# Binding a helical face of an AIP3-domain protein

How does a binder cover a greasy surface that is ringed with charge? On this AIP3-domain-containing protein from Hymenochaetaceae, several helices expose leucine, isoleucine, valine and aromatic side chains among arginines and acidic residues. Burying nonpolar surface is generally favorable, but a charge that loses its water needs a partner in exchange.

Target sequence: MAYQQPSAPGLAPPSARPLPDVPTAVSTLCDTTRRLEESLRRWAALEISENDVSDVFVSVGNSFHEMLAAFAAYGIDMREVHGFLQDLRTLLEECLSEDPTPENFGYLMPRVRTIIASLLRGLRAKQSIYWQAVHSLGRGGSSVAGRPGSGAGSRSSSGSERYR

The starting minibinder, 87 residues long: MRRSRRRKRRLLAKILELLDLDEEDAEELIEELMEHMDISSFFIIFKRLMNFWFGRDPKDYKKGSKGGRKEIIKKIRKALLKSIKKQ

This is the structural model for those sequences.
């Protein structure tokens, strides 16, 4: 991911399409992550190549970055999930350098699922912040006269994890 | 393998904690999922959690009884049981 990639053809062009909303972006990430797990199963069964797995991982990365951008449009910092893609990349590079065997798949998949569980935990921590932001922008039917967030924003209840 | 089963149970427990279930409901669901869990079932849970957290305003889901936490648990169980019964 350095500064010098030839046109970055593995990534979507930055201006090509509108940013998805959060529910759509999260749903897309679920779908690409499922495809990655299925591709690893097929790779271990000798049905597809490492390149096929890598292509799916690119899709996971694209979906992940779109999700981060969707949250960022609401001013929501996603620090808790920052390591997801790098942890997954590191694990895949380690495992795909070995032979595609049932033993290696059995070692790999619990670790993939642990990384996904950490993603889930981080996303759950953002549920209340997300809906507070939605309500502040008037999607929740806030009828604040003239000053956006003057009533809702005074809470600053975006204090991260302690929503309850 | 016993190690793989234990790891699946811990993962399920972590997922169910994210639903904010009480211990009794979470334990029952973990046992049921561990008995019947496969890859497709795992991603059913994953997607349901995302839809629960971000697809429905928390203020709205007590207006429809099907949006409550117990209803979500019921839907997850039903989907997993249906998936397993198909073969």
């Amino acid at each position: 991911m350095a500064y010098q990639q030839p046109s970055a053809p593995g990534l979507a062009p930055p201006s090509a399409r509108p940013l998805p909303d959060v529910p759509t972006a999260v749903s897309t990430l679920c779908d690409t992550t499922r495809r990655l797990e299925e591709s690893l199963r097929r790779w271990a069964a000798l049905e597809i190549s490492e390149n096929d797995v890598s292509d799916v991982f690119v899709s996971v990365g694209n979906s992940f970055h779109e999700m981060l951008a969707a949250f960022a449009a609401y001013g929501i910092d996603m620090r808790e999930v920052h390591g997801f893609l790098q942890d997954l990349r590191t694990l895949l590079e380690e495992c795909l350098s070995e032979d595609p065997t049932p033993e290696n798949f059995g070692y790999l998949m619990p670790r993939v699922r642990t990384i996904i569980a950490s993603l889930l935990r981080g996303l759950r921590a953002k549920q209340s912040i997300y809906w507070q932001a939605v309500h502040s922008l008037g999607r929740g039917g806030s009828s604040v006269a003239g000053r956006p967030g003057s009533g809702a924003g005074s809470r600053s209840s975006s204090g991260s994890e302690r929503y309850r | 393998m016993r190690r793989s089963r234990r790891r699946k149970r811990r993962l399920l427990a972590k997922i169910l904690e994210l639903l904010d279930l009480d211990e009794e409901d979470a334990e029952e669901l973990i046992e049921e999922l561990m008995e019947h869990m496969d890859i497709s079932s795992f991603f059913i849970i994953f997607k349901r959690l995302m839809n629960f957290w971000f697809g429905r305003d928390p203020k709205d889901y007590k207006k429809g009884s099907k949006g409550g936490r117990k209803e979500i648990i019921k839907k997850i169980r039903k989907a997993l049981l249906k998936s397993i019964k198909k073969q």

All structures here are computational predictions, and the outcomes come from evaluating their interfaces rather than from measurement.

At the start, binder helix 3 lays F42, F43, F46, M50, W53 and F54 along the target's nonpolar strip. Binder helix 1 lies by target R113, R121 and R124, and the loop after helix 3 reaches target W131 and H135. Each candidate is built on, and compared with, the best design so far, called the template. Swaps always name binder residues.

## The arginine rim and the nonpolar strip

D20E, in binder helix 1, leaves predicted binding about unchanged. The aspartate only grazes target R124, and the longer glutamate finds no lasting partner, so this position seems to contribute little. The starting design remains the template.

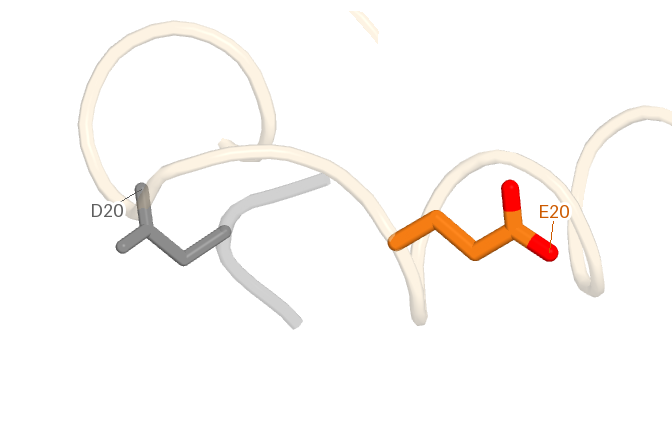
D20E, with the old binder laid onto the new pose, the old side chain gray and the new one orange; target residues, blue in close-ups, are too distant to appear here. Dashes in these pictures mark polar contacts in a single prediction; the text goes by what most predictions agree on, which may be fewer bonds.

E17A/F52Y/F54N is predicted to impair binding severely, and no reliable pose emerges. In the template, binder E17 and F52 hardly reach the target, whereas F54 nestles among target V22, V26, F71, L123 and Y130. A small polar amide in that pocket is the likeliest problem, though the swaps are not tested separately.

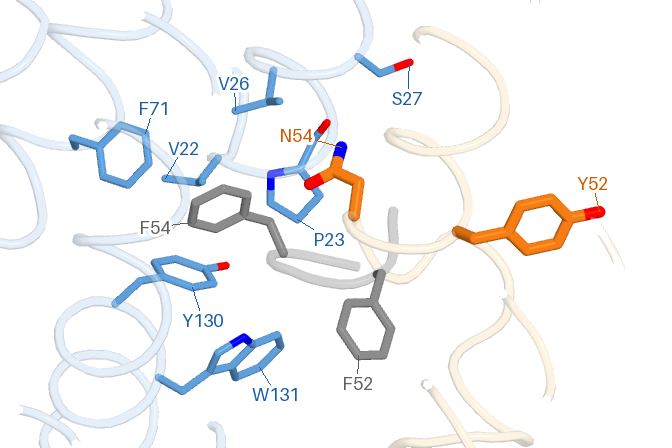
F54N and F52Y laid onto the earlier pose, near target V22, V26, F71, Y130 and W131.

With K8E, in helix 1, the modelled interaction gets stronger. The lysine has no regular partner, while the glutamate forms a salt bridge with target R113. Placing a negative charge beside this arginine plausibly explains the gain, and the candidate becomes the template.

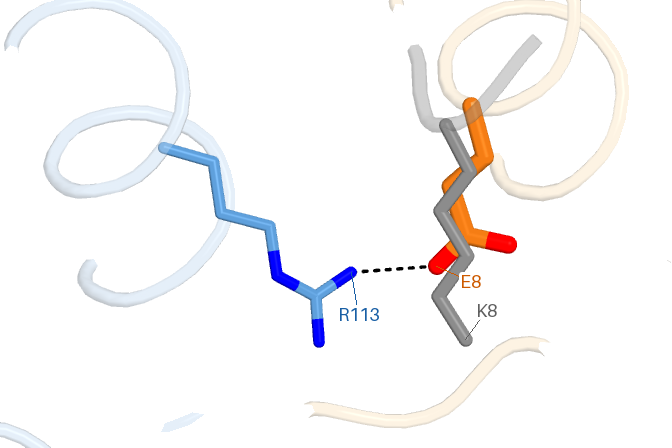
K8E beside target R113.

E31D/I39V/D57P is expected to reduce affinity. Binder position 31 stays clear of the target either way. The shorter V39 loosens the contact with target E37 and R113, and P57 keeps target W131 but gives up the hydrogen bond to H135. Either loss could matter, and the template stays.

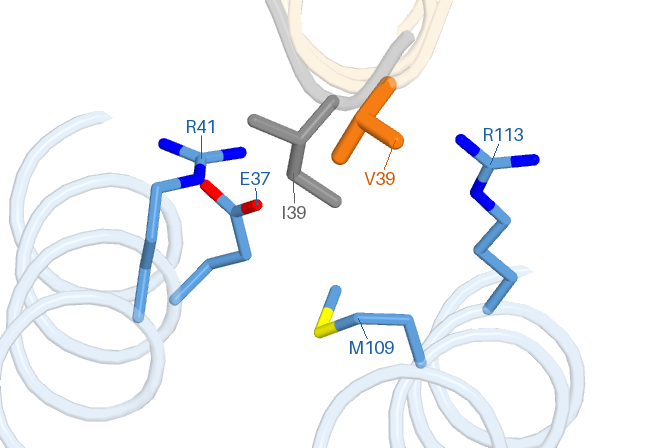
I39V near target E37, R41, M109 and R113.

M50Q, in helix 3, reduces predicted binding. Methionine lies against target V26, L120 and L123; glutamine keeps V26 but leaves both leucines for S27. The binder shifts, and its E8 bridge breaks. The two side chains are similar in length, so the amide's polarity probably suits this greasy patch poorly.

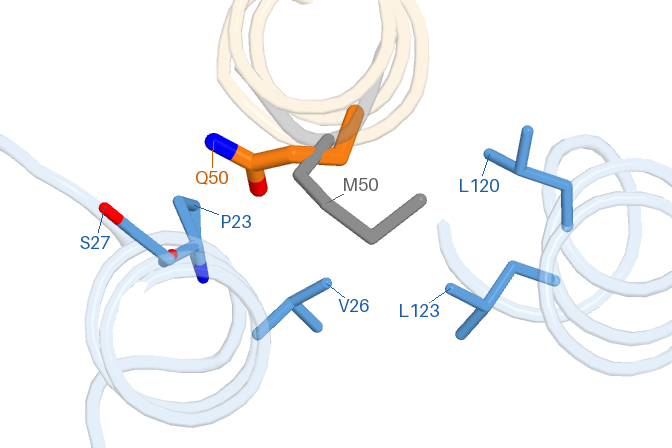
M50Q among target V26, S27, L120 and L123.

For E8L/F46L/D57K/K59E, the modelled interaction gets much weaker, and the binder cannot be placed with confidence. The swaps remove the acid that pairs with target R113, shrink the side chain covering target C30, T33, I116 and L120, and reverse two loop charges near target H135. Their individual costs cannot be separated.

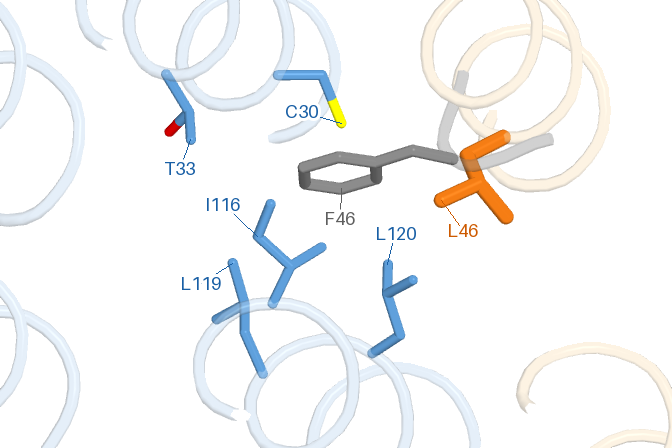
F46L with target C30, T33, I116 and L120.

F43L/G55T/D57P is predicted to improve binding. Binder L43 keeps target T33 and R34 while trading E37 and I116 for L120. T55 rests on target P23, which glycine only skims, and P57 retains target W131 alone. The binder also shifts: helix 1 loses contacts, including the E8 bridge, while binder L21 and E23 engage target R124.

D57P has now appeared with both outcomes, so the other swaps or the new seating may supply the gain. All three are carried forward.

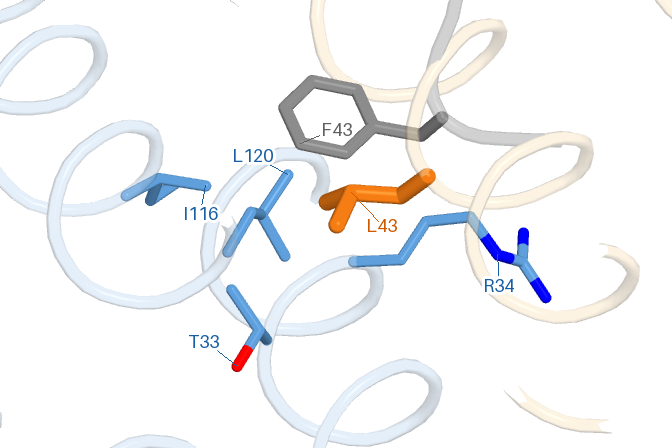
F43L, with the old binder laid onto the new pose, near target T33, R34, I116 and L120.

## Binder helices 2 and 3 around target L120 and R124

S40G makes little difference to predicted binding. Serine, near the start of helix 3, leans on target R34, whereas glycine merely brushes R34 and E37. That small contact appears dispensable, and the template keeps its serine.

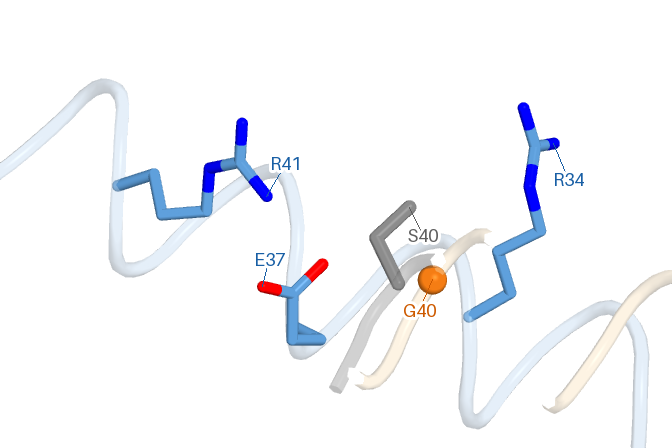
S40G near target R34, E37 and R41.

Predicted binding is sharply reduced by D22S/A26G/E27A/F46L. The first three positions fall away from target R121 and R124, and binder E23 loses its links to target R124 and S128. L46 still reaches target L120 and adds C30. The contacts point toward a loosened helix 2, which glycine may destabilize, but the missing ring could also contribute.

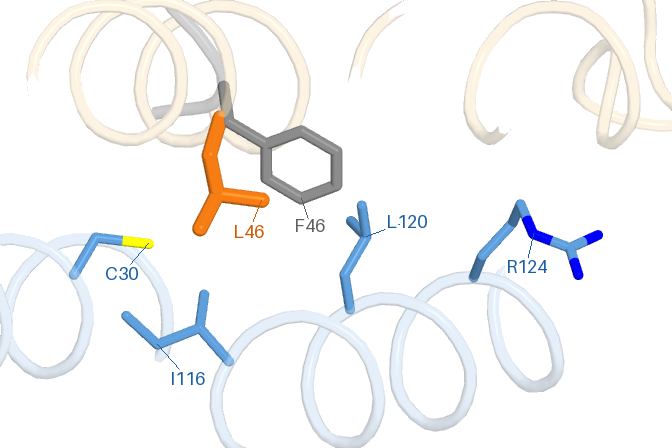
F46L among target C30, I116, L120 and R124.

A26E, in helix 2, is expected to reduce affinity greatly. Where alanine scarcely meets target R124, glutamate forms a salt bridge with it. However, binder L21 loses its backbone hydrogen bond to that arginine, and binder E23 loses its own bridge. The larger side chain seems to disrupt an existing network, so a new salt bridge need not be a net gain.

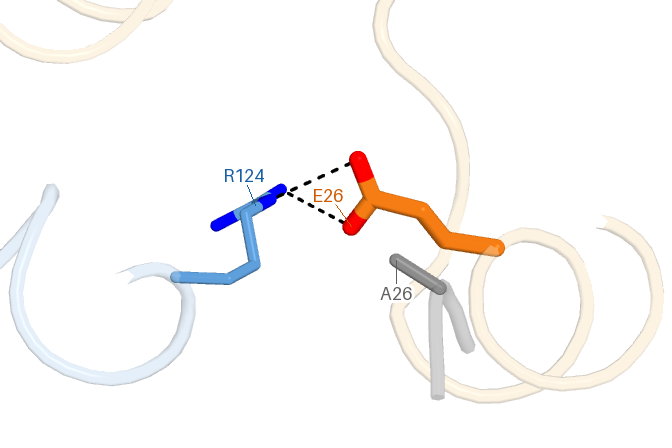
A26E beside target R124.

With E23N/I39V/T55N, the modelled interaction gets weaker. Binder E23 bridges to target R124 and hydrogen-bonds to S128, but the shorter, neutral asparagine barely reaches R124. V39 exchanges target I116 for M109, N55 stays on target P23, and the pose moves. Position 23 loses the most contact, although no swap is isolated.

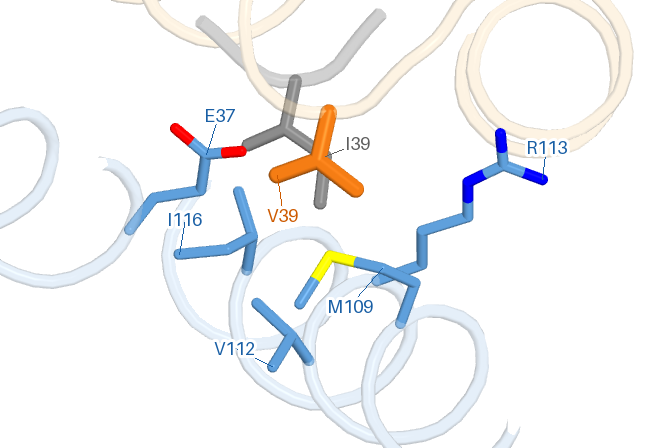
I39V with target E37, M109, R113 and I116.

F42L, in helix 3, is predicted to impair binding substantially. Phenylalanine rests on target L120, while leucine contacts R113 instead, and binder E23 loses its hydrogen bonds to target S128. Hydrophobicity alone is apparently insufficient here: the ring's size and shape may help seat both helices.

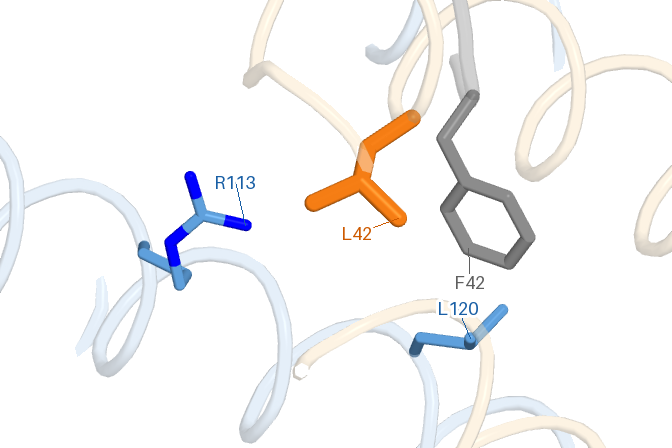
F42L near target R113 and L120.

I30V/L43I/R48Q/F54Y greatly reduces predicted binding and yields no trustworthy pose. In the template, binder I30 lies along target R121 and R124, L43 touches target T33, R34 and L120, and R48 has no steady partner. Altered branching could spoil the packing, as could a hydroxyl added to binder F54 beside target F71, but the cause is unresolved.

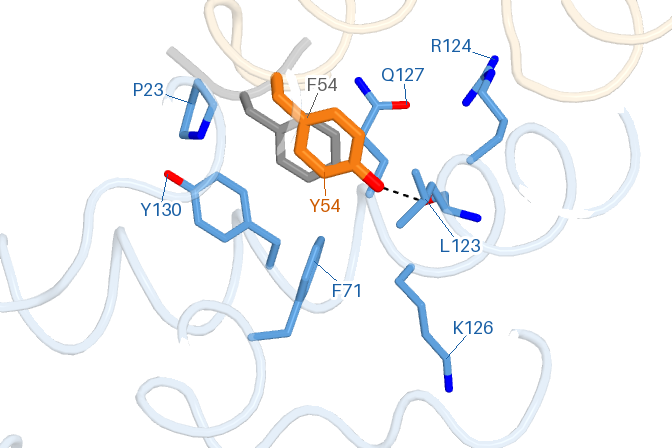
F54Y among target P23, F71, K126, Q127 and Y130.

## The binder's loops and the neighboring core

K47N/N51R/F54M/P58D is expected to enhance affinity. N47 exchanges a salt bridge with target D31 for a hydrogen bond to S27. R51 reaches further than asparagine, hydrogen-bonding to target T24 and S27. Flexible, nonpolar M54 occupies the ring's pocket by target V22, F71 and Y130. Where proline only grazes target Q127, D58 meets W131 and H135 and pairs with R139.

Polar contacts around a filled pocket may explain the gain, but the credit belongs to the group. This candidate becomes the template.

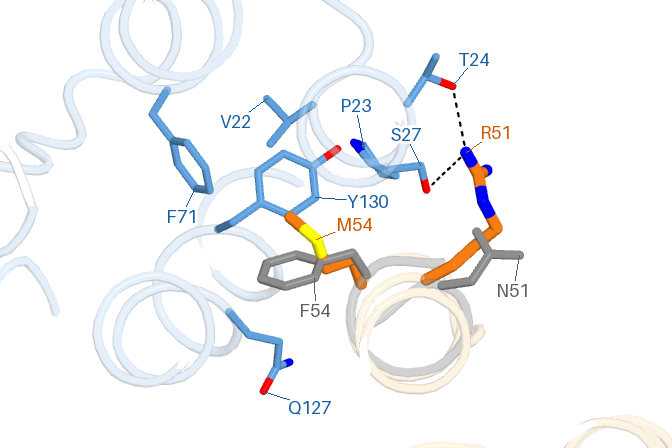
F54M and N51R with target V22, P23, T24, S27, F71 and Y130.

Predicted binding is improved by L21A, in the loop before helix 2. Both residues hydrogen-bond to target R124 through the backbone, so the direct contact does not explain the result. Elsewhere, binder A26, L43 and F46 gain contacts with target R124, I116 and C30 respectively, while binder E23 loses its salt bridge. The smaller residue may let the helices settle, and it is carried forward.

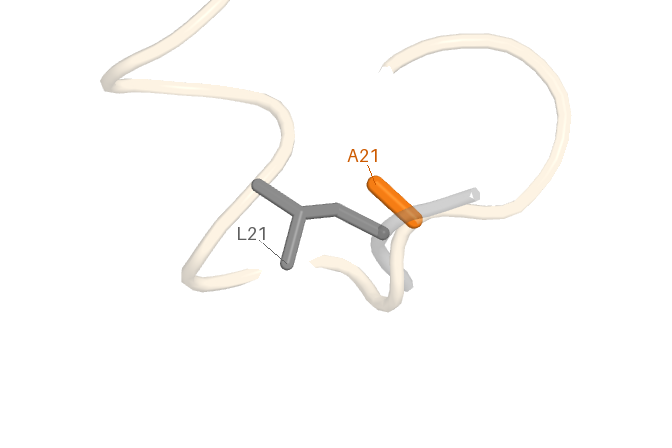
L21A, with no target residue near enough to be drawn.

E27A/I30L/F46L makes the modelled interaction far weaker, leaving no dependable pose. In the template, binder E27 and I30 lie against target R121, and F46 spans target C30, L120, L123 and R124. Every candidate containing F46L has fared badly, which suggests that the ring matters, although other swaps always accompany it.

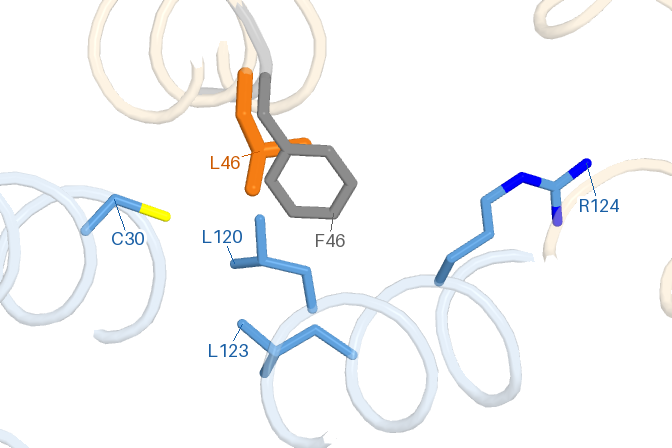
F46L laid onto the earlier pose, among target C30, L120, L123 and R124.

E23Q/E27Y/F46R/D58L is predicted to impair binding heavily, and its placement is also uncertain. Arginine at binder position 46 would bring a charge into the nonpolar center, a likely penalty. The other swaps alter the partners of target S128, R121 and R139 and may add to it.

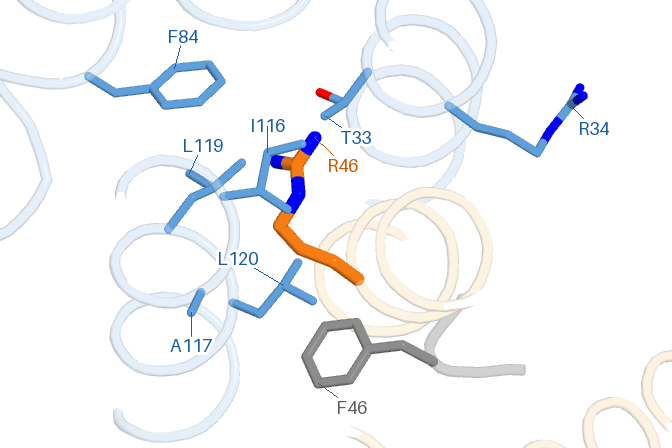
F46R laid onto the earlier pose, near target T33, R34, I116 and L120.

With D58R, predicted binding is essentially unchanged. The loop aspartate contacts target W131 and H135 and bridges to R139, whereas arginine only brushes Q127. Binder P57 picks up target W131 and binder Y61 hydrogen-bonds to target Q127, perhaps compensating. The bridge seems replaceable, though the template keeps D58.

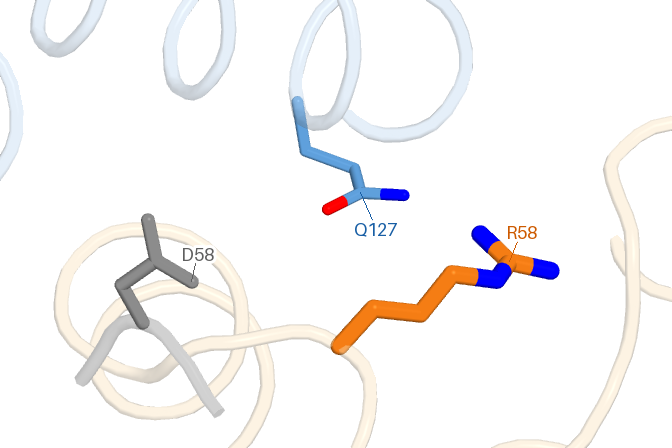
D58R, with the old binder laid onto the new pose, near target Q127.

## The interface as a whole

The best design is the template reached with L21A. It carries K8E/L21A/F43L/K47N/N51R/F54M/G55T/D57P/P58D, has a confidently modelled interface, and is predicted to bind far better than the start.

Final sequence: MRRSRRRERRLLAKILELLDADEEDAEELIEELMEHMDISSFLIIFNRLMRFWMTRPDKDYKKGSKGGRKEIIKKIRKALLKSIKKQ

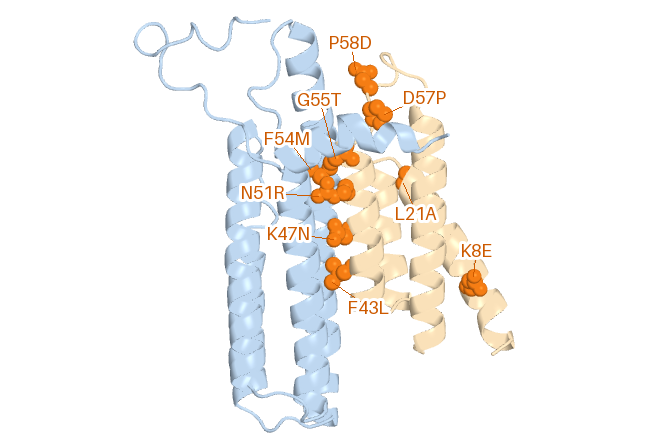
The whole final complex, with the target pale blue, the binder pale orange and the side chains that differ from the start as orange spheres.

The predictions favor a nonpolar face on binder helix 3, running from target I116 and L120 to the pocket at V22, F71 and Y130. Single swaps support phenylalanine over leucine at binder position 42 and methionine over glutamine at 50. Grouped swaps suggest, less firmly, isoleucine at 39, leucine at 43, phenylalanine at 46 and a sizeable nonpolar residue such as methionine at 54.

Along the rim, they favor small side chains at binder positions 21 and 26, with the backbone of 21 bonded to target R124 and binder I30 lying against the arginines. Polar residues at binder positions 23, 47 and 51 supply hydrogen bonds to target S128, S27 and T24, while binder positions 20, 40 and 58 tolerate the single swaps tried.

The predictions argue against putting amides or charges in the nonpolar core, shrinking its central rings, or crowding target R124. A salt bridge is best judged together with the contacts it displaces.